The target is the carbon monoxide dehydrogenase small chain, and the starting binder is a nanobody, its residues numbered sequentially along the chain shown.

Target sequence: MATVSMTVNGKAVTADIDPRTLLVQFLREQLRLTGSHVGCDTSHCGACVVHVDGRAVKSCTMLAAQADGAHVLTIEGLAANGALHPMQQAFRDHHGLQCGFCTPGMIMSAIDLVNRRGPNLDDNIIRDELKGNLCRCTGYHNVVKAVGAGARAMAAQRQQRAAE

Starting binder: QVQLQESGGGLVQAGGSLRLSCKASGISISTYPMTWYRQAPGKERELVALISRDGPTETVDSVKGRFTISRDNVQNTVYLEMNNLKPEDTAVYYCNAYTYATNPDYWGQGTQVTVSS

Predicted complex (target, then binder):
Amino acid sequence: MATVSMTVNGKAVTADIDPRTLLVQFLREQLRLTGSHVGCDTSHCGACVVHVDGRAVKSCTMLAAQADGAHVLTIEGLAANGALHPMQQAFRDHHGLQCGFCTPGMIMSAIDLVNRRGPNLDDNIIRDELKGNLCRCTGYHNVVKAVGAGARAMAAQRQQRAAE
Amino acid sequence: QVQLQESGGGLVQAGGSLRLSCKASGISISTYPMTWYRQAPGKERELVALISRDGPTETVDSVKGRFTISRDNVQNTVYLEMNNLKPEDTAVYYCNAYTYATNPDYWGQGTQVTVSS
Repeated sequence: MATVSMTVNGKAVTADIDPRTLLVQFLREQLRLTGSHVGCDTSHCGACVVHVDGRAVKSCTMLAAQADGAHVLTIEGLAANGALHPMQQAFRDHHGLQCGFCTPGMIMSAIDLVNRRGPNLDDNIIRDELKGNLCRCTGYHNVVKAVGAGARAMAAQRQQRAAE
Repeated sequence: QVQLQESGGGLVQAGGSLRLSCKASGISISTYPMTWYRQAPGKERELVALISRDGPTETVDSVKGRFTISRDNVQNTVYLEMNNLKPEDTAVYYCNAYTYATNPDYWGQGTQVTVSS
């Protein structure tokens, strides 16, 4: 057993776990945060993406013990005051949610892309950066449009925060 | 406890230059998009410049070509180089660390920049 401590969606968590426990297993089984999924049939689709210390990580490739001392954000932690995150809203508006299994990971990867590269993303950058997350359940064109719109919505939200 | 501390403001003549600094403690700036905002008297606070986590920057059109945002992750400090300053740049300048959507951003207390003609 190993003791791990982390912050998940803003809440401190301490647990004793088997040292071989994957981060995705910890989140789903111990914390009951089931929005992160273990892959489609190939285990390579990125359905398990969460943020660890502000960076997108495939939680199915990382041990929970490796996240000791980290801040973890899952899809469940994105909403505020009953409102969807701008990227979540954009996926809804552009029908990027045609298959719910991979959508949480795509949203988390898209937010990280905006945080890495800024909101002025061209479609080729979006396609290239998200190809590890694309699965056959989600329409390729709709996902690219949703990410572009979500990036612009994130930028607009930053302007609204300034005016607040 | 997270703290952002701005410095480097002051009085400068039009056409002059200033370098603002924002020293962070309690967080690593390498994990956040970092932003400078400003608020002129009687106006709403407005975004001036941002630097994304991997380095790309954006500036608002009114300061494009004159202001440059940068960061030093080792010193945990964000900078705003302001050149060819104009009286309309007079404002309190705030450093901001953009948190993810559900958490409040971190803000500094501001530093005054005054540009005289």

Every structure and every verdict on binding below is a computed prediction drawn from modelled interfaces, not a laboratory measurement.

## Design 1: S52→R with Y100→L

Would you expect S52→R and Y100→L together to help this binder engage the target? No, they should hinder it: predicted binding is worse, and the starting design remains the incumbent. S52, in CDR2, lies against the target's R117 and its side chain hydrogen-bonds to the backbone of G118. Y100, in CDR3, sits against G54, L73 and N115, with a side-chain hydrogen bond to the backbone of G54. The model gives no trustworthy placement for the new residues, so their contacts are unknown. One likely problem is that leucine has no hydroxyl to replace Y100's hydrogen bond, but the pair can't be separated.

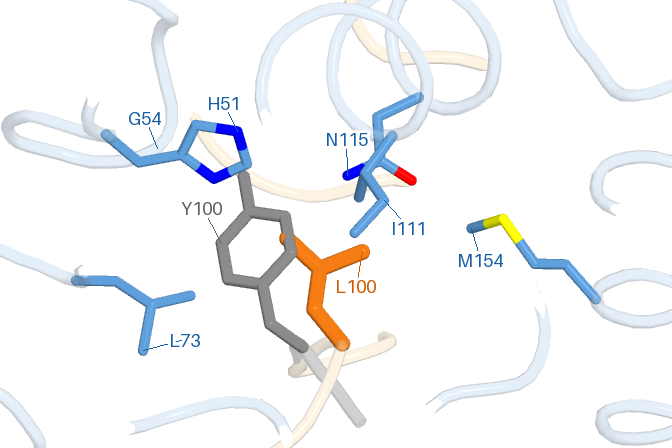
Close-up of Y100→L laid onto the earlier design's pose, with the old side chain gray, the new one orange and target residues including G54, L73 and N115 blue. Dashes in these pictures mark polar contacts in a single prediction; the text follows the consensus of the predictions, so the two can differ.

## Design 2: P56→S with E58→Y

Is the pair P56→S and E58→Y a neutral change as far as binding goes? No, it's detrimental: the prediction is worse than for the incumbent, which stays. Both positions are in CDR2. P56 rests against the target's R117, while E58 hydrogen-bonds to N120. The variant's pose is too uncertain to show what S56 and Y58 do instead. Perhaps the smaller serine covers R117 less well than proline, though either mutation could be responsible.

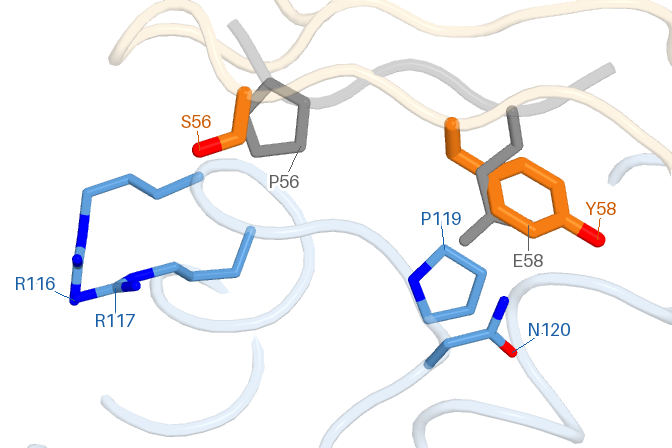
Close-up of P56→S and E58→Y near target residues R116, R117, P119 and N120.

## Design 3: E58→L

Would E58→L leave the binder binding the target any differently from the incumbent? Yes, more weakly, according to the prediction, so the incumbent is kept. This time E58 changes alone, so the loss belongs to this position. The glutamate's side chain reaches the target's N120 through a hydrogen bond. Leucine is greasy and cannot form one, which probably accounts for at least part of the drop. Its own contacts can't be read, because the modelled pose is unreliable.

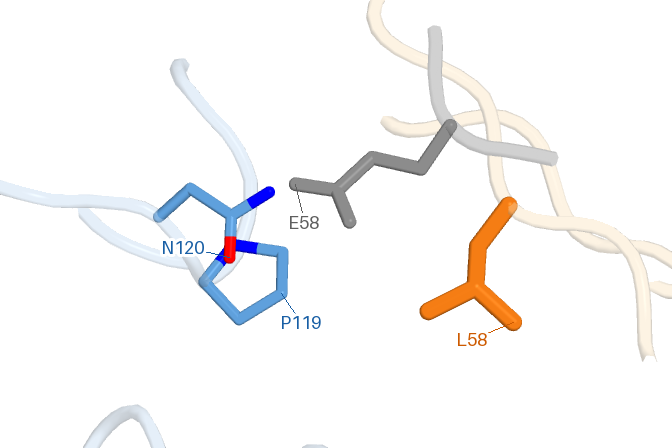
Close-up of E58→L beside target residues P119 and N120.

## Design 4: G55→I

Should you prioritize G55→I when choosing which binders to make? No, deprioritize it; predicted binding falls and the incumbent holds its place. G55 is in CDR2, where it only just meets the target's R116. There is little contact to lose, so the harm more likely comes from what is added: isoleucine brings a bulky side chain to a spot that had none. That is an inference from size alone, since the model does not settle on a dependable pose.

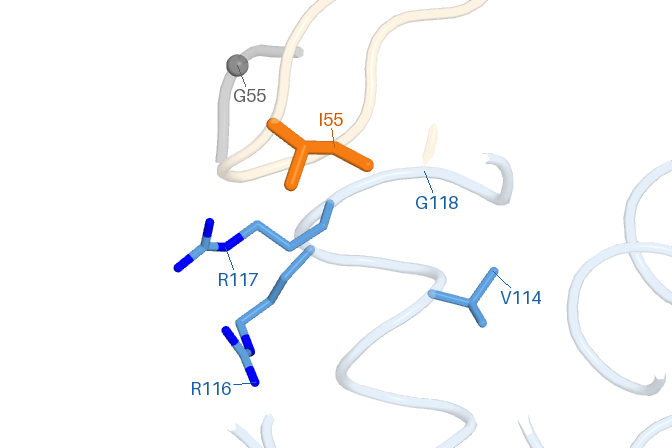
Close-up of G55→I laid onto the earlier design's pose, with target residues V114, R116, R117 and G118.

## Design 5: S52→F with D54→N

Would you expect S52→F and D54→N to improve this binder's grip on the target? No, the pair is predicted to bind worse, and the incumbent is unchanged. S52 touches the target's R117 and hydrogen-bonds to the backbone of G118. Its CDR2 neighbour D54 lies against the target's R116, forming a salt bridge as well as a backbone-to-backbone hydrogen bond. Asparagine is close to aspartate in size but carries no charge, so it cannot keep that salt bridge. This may explain the loss, but F52 changes at the same time and the new pose is unclear.

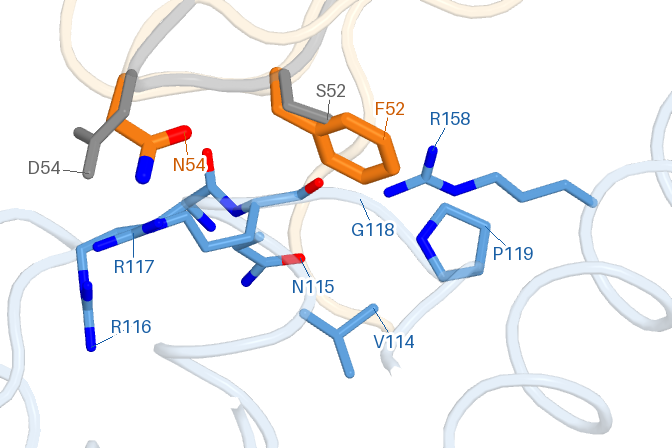
Close-up of S52→F and D54→N laid onto the earlier design's pose, with target residues including R116, R117 and G118.

## Design 6: R53→L with T99→N

Is swapping R53→L and T99→N neutral for binding? No, it's beneficial, and by a large predicted margin. This design becomes the incumbent. In CDR2, R53 has a salt bridge with the target's D112 and a side-chain hydrogen bond to the backbone of G54, but it also sits close to two like charges, R55 and R116. L53 gives up the salt bridge, yet still lies against R55, N115 and R116 and keeps its backbone hydrogen bond with N115. In CDR3, T99 makes only slight contact with the target's R161, whereas N99 hydrogen-bonds to N115. Relief from the arginine crowding is a plausible reason for the gain, though the two mutations are not tested apart.

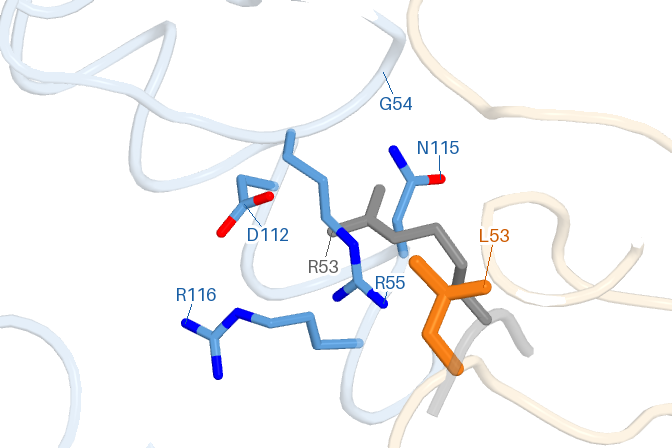
Close-up of R53→L among target residues G54, R55, D112, N115 and R116.

## Design 7: P33→N with N96→S

Would P33→N and N96→S make the binder engage the target any differently from the incumbent? Yes, far more weakly by prediction, so the incumbent stands. P33, in CDR1, rests against the target's N115, and N33 gains a hydrogen bond there. N96, in CDR3, hydrogen-bonds to the target's R158, but S96 scarcely meets it. T35 also loses its hydrogen bond to R158, and S52 loses its contacts with R117 and G118. The shorter serine probably cannot reach R158 as asparagine does. The new bond at N33 evidently doesn't make up for the losses.

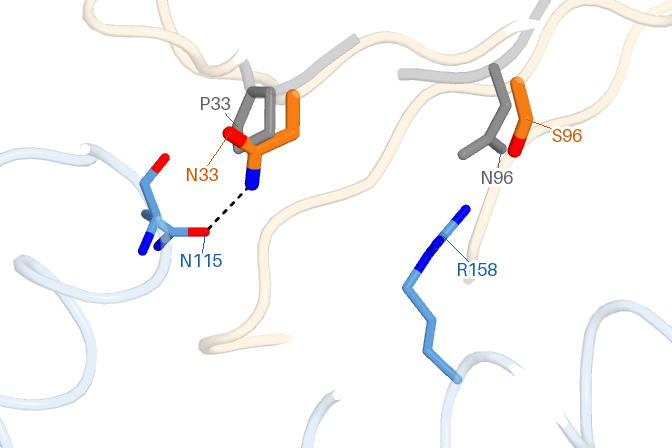
Close-up of P33→N and N96→S beside target residues N115 and R158.

## Design 8: D54→N with E58→F

Should D54→N plus E58→F move up the list of binders to make? No, move it down; predicted binding falls far below the incumbent's, which is retained. D54 still pairs with the target's R116 through a salt bridge and a backbone hydrogen bond. E58 now makes only light contact with G118, P119 and N120. The variant's pose is not reliable enough to show the replacements at work. Both mutations remove a negative charge from a binder surface facing arginines, which likely hurts, but the share of each is unknown.

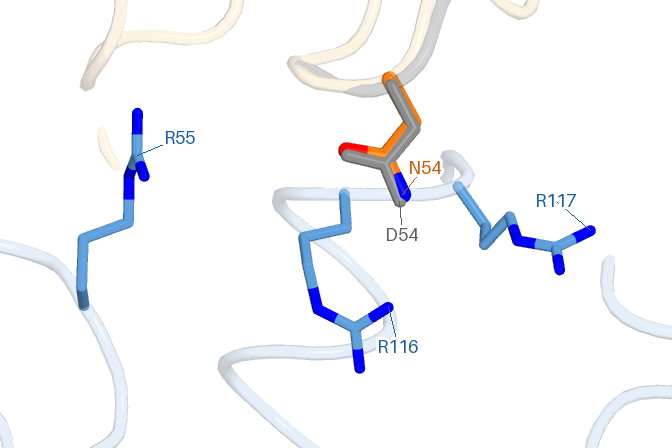
Close-up of D54→N near target residues R55, R116 and R117.

## Design 9: D54→S with Y100→H

Would you expect D54→S and Y100→H to strengthen engagement? No, the pair should hinder it badly: the prediction is far worse, and the incumbent stays. S54 keeps contact with the target's R116 and hydrogen-bonds to its backbone, but the salt bridge is gone. H100 still touches V114, N115 and M154 and keeps its backbone hydrogen bond to H85. It loses the one to N115, along with Y100's contact and side-chain hydrogen bond with R158. Serine has no charge to offer R116, which may be part of the reason for the predicted drop, but neither swap can be blamed alone.

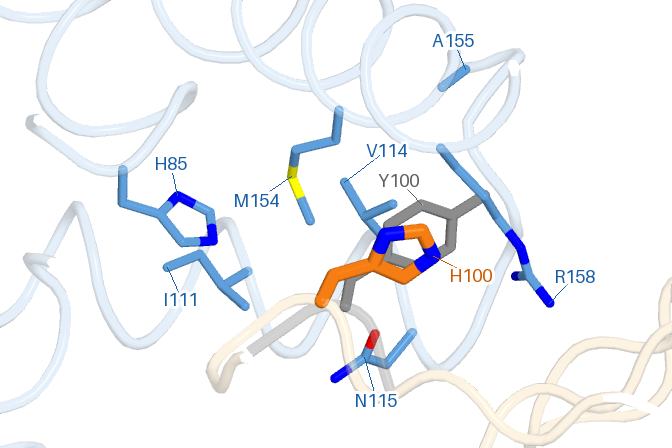
Close-up of Y100→H with target residues including H85, V114, N115, M154 and R158.

## Design 10: S52→G

Is S52→G a neutral change for binding? No, it's beneficial: predicted binding improves, and this design is the new incumbent. On paper the mutation gives things up, because S52 touches the target's R117 and hydrogen-bonds to the backbone of G118, while G52 only grazes N115, R116 and R117. Elsewhere, E58 gains a hydrogen bond to the backbone of the target's N120, and T102 settles against L73. Removing a side chain may let the neighbouring residues sit better, but the contacts only hint at this.

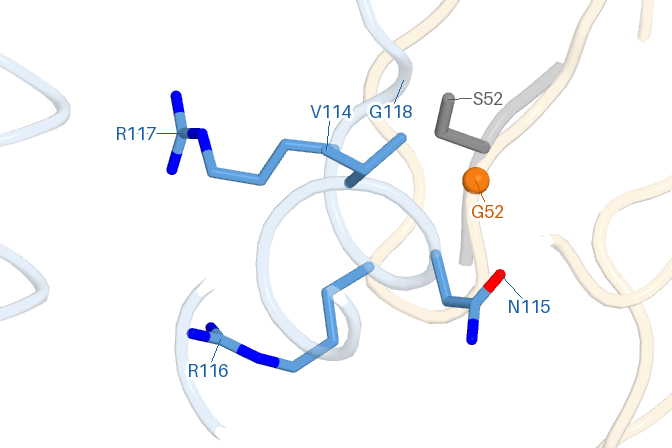
Close-up of S52→G near target residues V114, N115, R116, R117 and G118.

## Design 11: N96→Q with Y98→E

Would N96→Q and Y98→E leave binding any different from the incumbent's? Yes, far weaker in the prediction, so the incumbent is kept. Both residues are in CDR3 and face the target's R158. E98 stays in touch with R158 and adds a salt bridge, which looks promising. But Q96 finds no steady partner on the target, so N96's hydrogen bond to R158 disappears. Y37 also loses its bond to R158, N99 its bond to N115, and Y100 its backbone bond to H85. A single new charge pair seems unable to repay so many lost contacts.

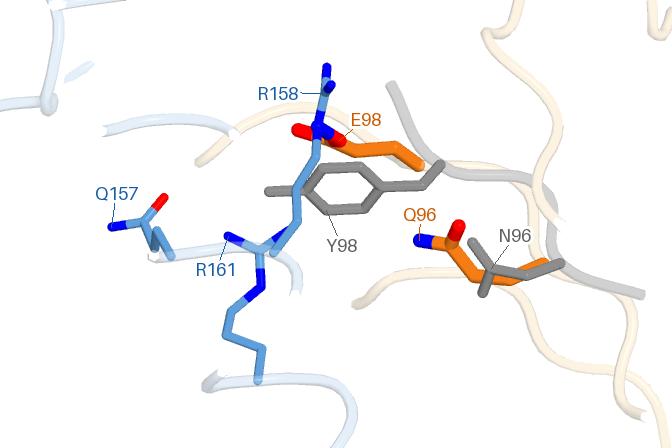
Close-up of N96→Q and Y98→E beside target residues Q157, R158 and R161.

## Design 12: L50→F with A101→R

Should L50→F and A101→R be prioritized among binders to make? No, deprioritize them; predicted binding drops far below the incumbent's, which remains. L50, in CDR2, lightly touches the target's G118 and P119, and F50 presses more firmly on G118. A101, in CDR3, has slight contact with several target residues, including H51, L73 and H85, and R101 lies against L73. Meanwhile the hydrogen bonds from Y37 to R158, N99 to N115 and Y100's backbone to H85 all vanish. Two larger side chains may be forcing the loops out of place, but the design doesn't show which matters more.

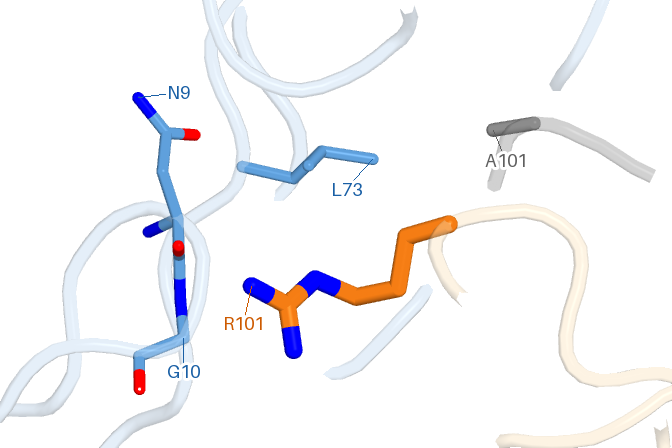
Close-up of A101→R, with the old binder laid onto the new pose and target residues N9, G10 and L73.

## Design 13: L50→W with Y98→I

Would you expect L50→W and Y98→I to help the binder hold the target? No, they should hinder it: the prediction is far worse, and the incumbent stays. W50 gains contact with the target's R117 and G118, and I98 still rests against R158 as Y98 does. The losses are nearby in CDR2, where L53 and D54 lose their backbone hydrogen bonds with R116 and E58 loses its bond to the backbone of N120. Tryptophan's bulk may disturb this loop, though Y98→I could contribute too.

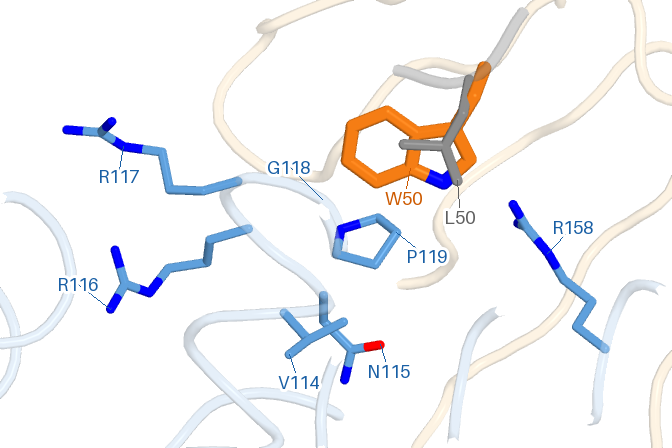
Close-up of L50→W with target residues including R116, R117, G118 and P119.

## Design 14: L53→Y with P104→V

Is the pair L53→Y and P104→V neutral for binding? No, it's beneficial: predicted binding improves, and this design takes over as the incumbent. Y53 keeps L53's contacts with the target's R55, N115 and R116, along with the backbone hydrogen bonds to N115 and R116, and adds a hydrogen bond to D112. In CDR3, position 104 has no steady target contact before or after. T31 also gains a hydrogen bond to the backbone of the target's D53, while the binder's D54 loses a salt bridge with R55. Tyrosine's polar hydroxyl is a reasonable explanation, though V104 could still act indirectly.

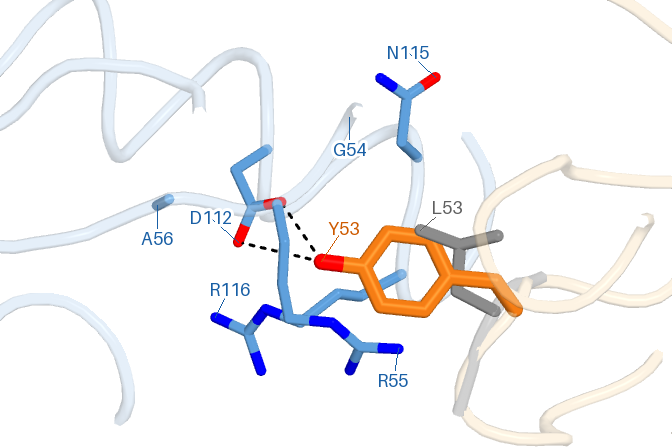
Close-up of L53→Y among target residues G54, R55, A56, D112, N115 and R116.

## Design 15: A101→Q

Would A101→Q change how well the binder holds the target, compared with the incumbent? Yes, it is predicted to bind far more weakly, and the incumbent is retained. A101's backbone hydrogen-bonds to the target's H85. Q101 loses that bond and lies against L73 instead. Y37, N99 and Y100 lose their bonds to R158, N115 and H85 respectively. New contacts from L50, Y98 and Y100 don't compensate. Only one residue changes here, so the fall can be assigned to it, and the likeliest cause is that the longer side chain doesn't fit.

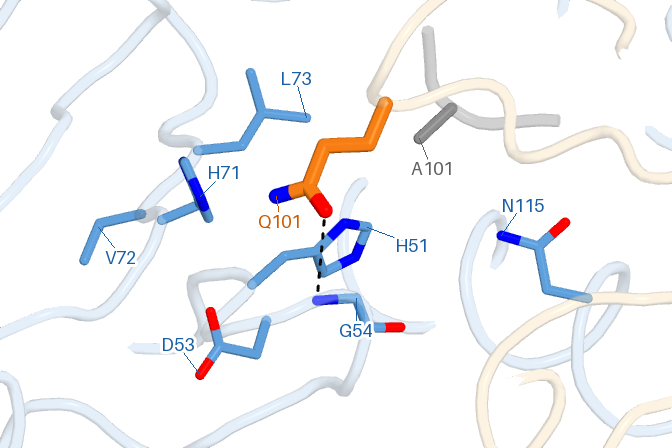
Close-up of A101→Q with target residues including H51, H71, L73 and N115.

## Design 16: D54→E

Should you prioritize D54→E when choosing which binders to make? There's no particular reason to; predicted binding is about the same, and the incumbent stays. E54 keeps every contact D54 has with the target's R116: the salt bridge, the backbone hydrogen bond and the close packing. L50 gains a touch on P119, with no clear benefit. Since the negative charge is preserved, an even result makes sense.

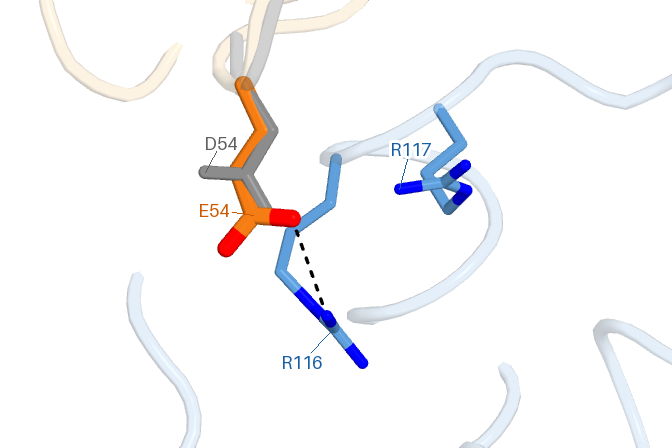
Close-up of D54→E beside target residues R116 and R117.

## What this target wants from a binder

The best design overall is the one from design 14. It carries S52→G, R53→Y, T99→N and P104→V, and is predicted to bind far better than the starting binder.

Best design: QVQLQESGGGLVQAGGSLRLSCKASGISISTYPMTWYRQAPGKERELVALIGYDGPTETVDSVKGRFTISRDNVQNTVYLEMNNLKPEDTAVYYCNAYNYATNVDYWGQGTQVTVSS

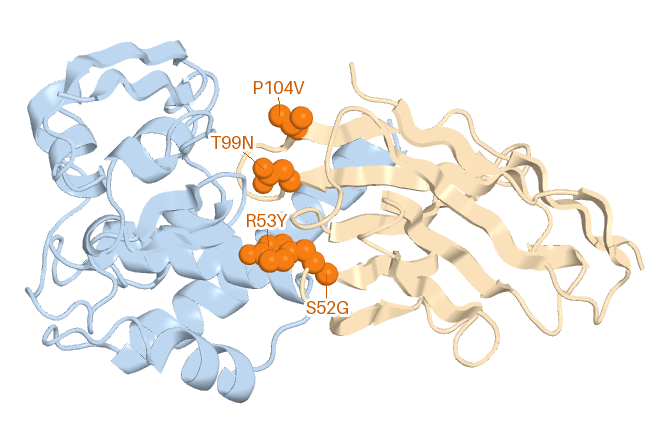
The whole final complex, with the target pale blue, the binder pale orange and the side chains that differ from the start shown as orange spheres.

The target offers an arginine-rich surface, with R116, R117, R158 and R161 interspersed with polar residues such as N115 and N120. The predictions favor answering it as follows.

At position 54, keep an acid facing R116. Glutamate serves as well as aspartate, while the designs with asparagine or serine there all fall, though always alongside a second mutation. At 58, keep glutamate near N120: leucine alone is worse, and the designs with tyrosine or phenylalanine also lose.

At 53, avoid placing a positive charge beside R55 and R116. Leucine and then tyrosine each arrive with a gain, and tyrosine also reaches D112, but both come with a partner mutation.

Keep CDR2 slim at 52 and 55. Glycine at 52 helps on its own, and isoleucine at 55 hurts on its own. Arginine and phenylalanine at 52 appear only in losing pairs, as do phenylalanine and tryptophan at 50.

In CDR3, keep 101 small, since glutamine alone is costly there. Tyrosine at 100 and asparagine at 96 both contact R158, and every design replacing either one does worse, always in a pair. Asparagine at 99 bonds to N115 and arrives with a large gain, but its own share is untested.

Above all, a new contact is not enough. Several losing designs gain a hydrogen bond, a salt bridge or a larger contact while older ones disappear, so judge a mutation by what the whole interface keeps.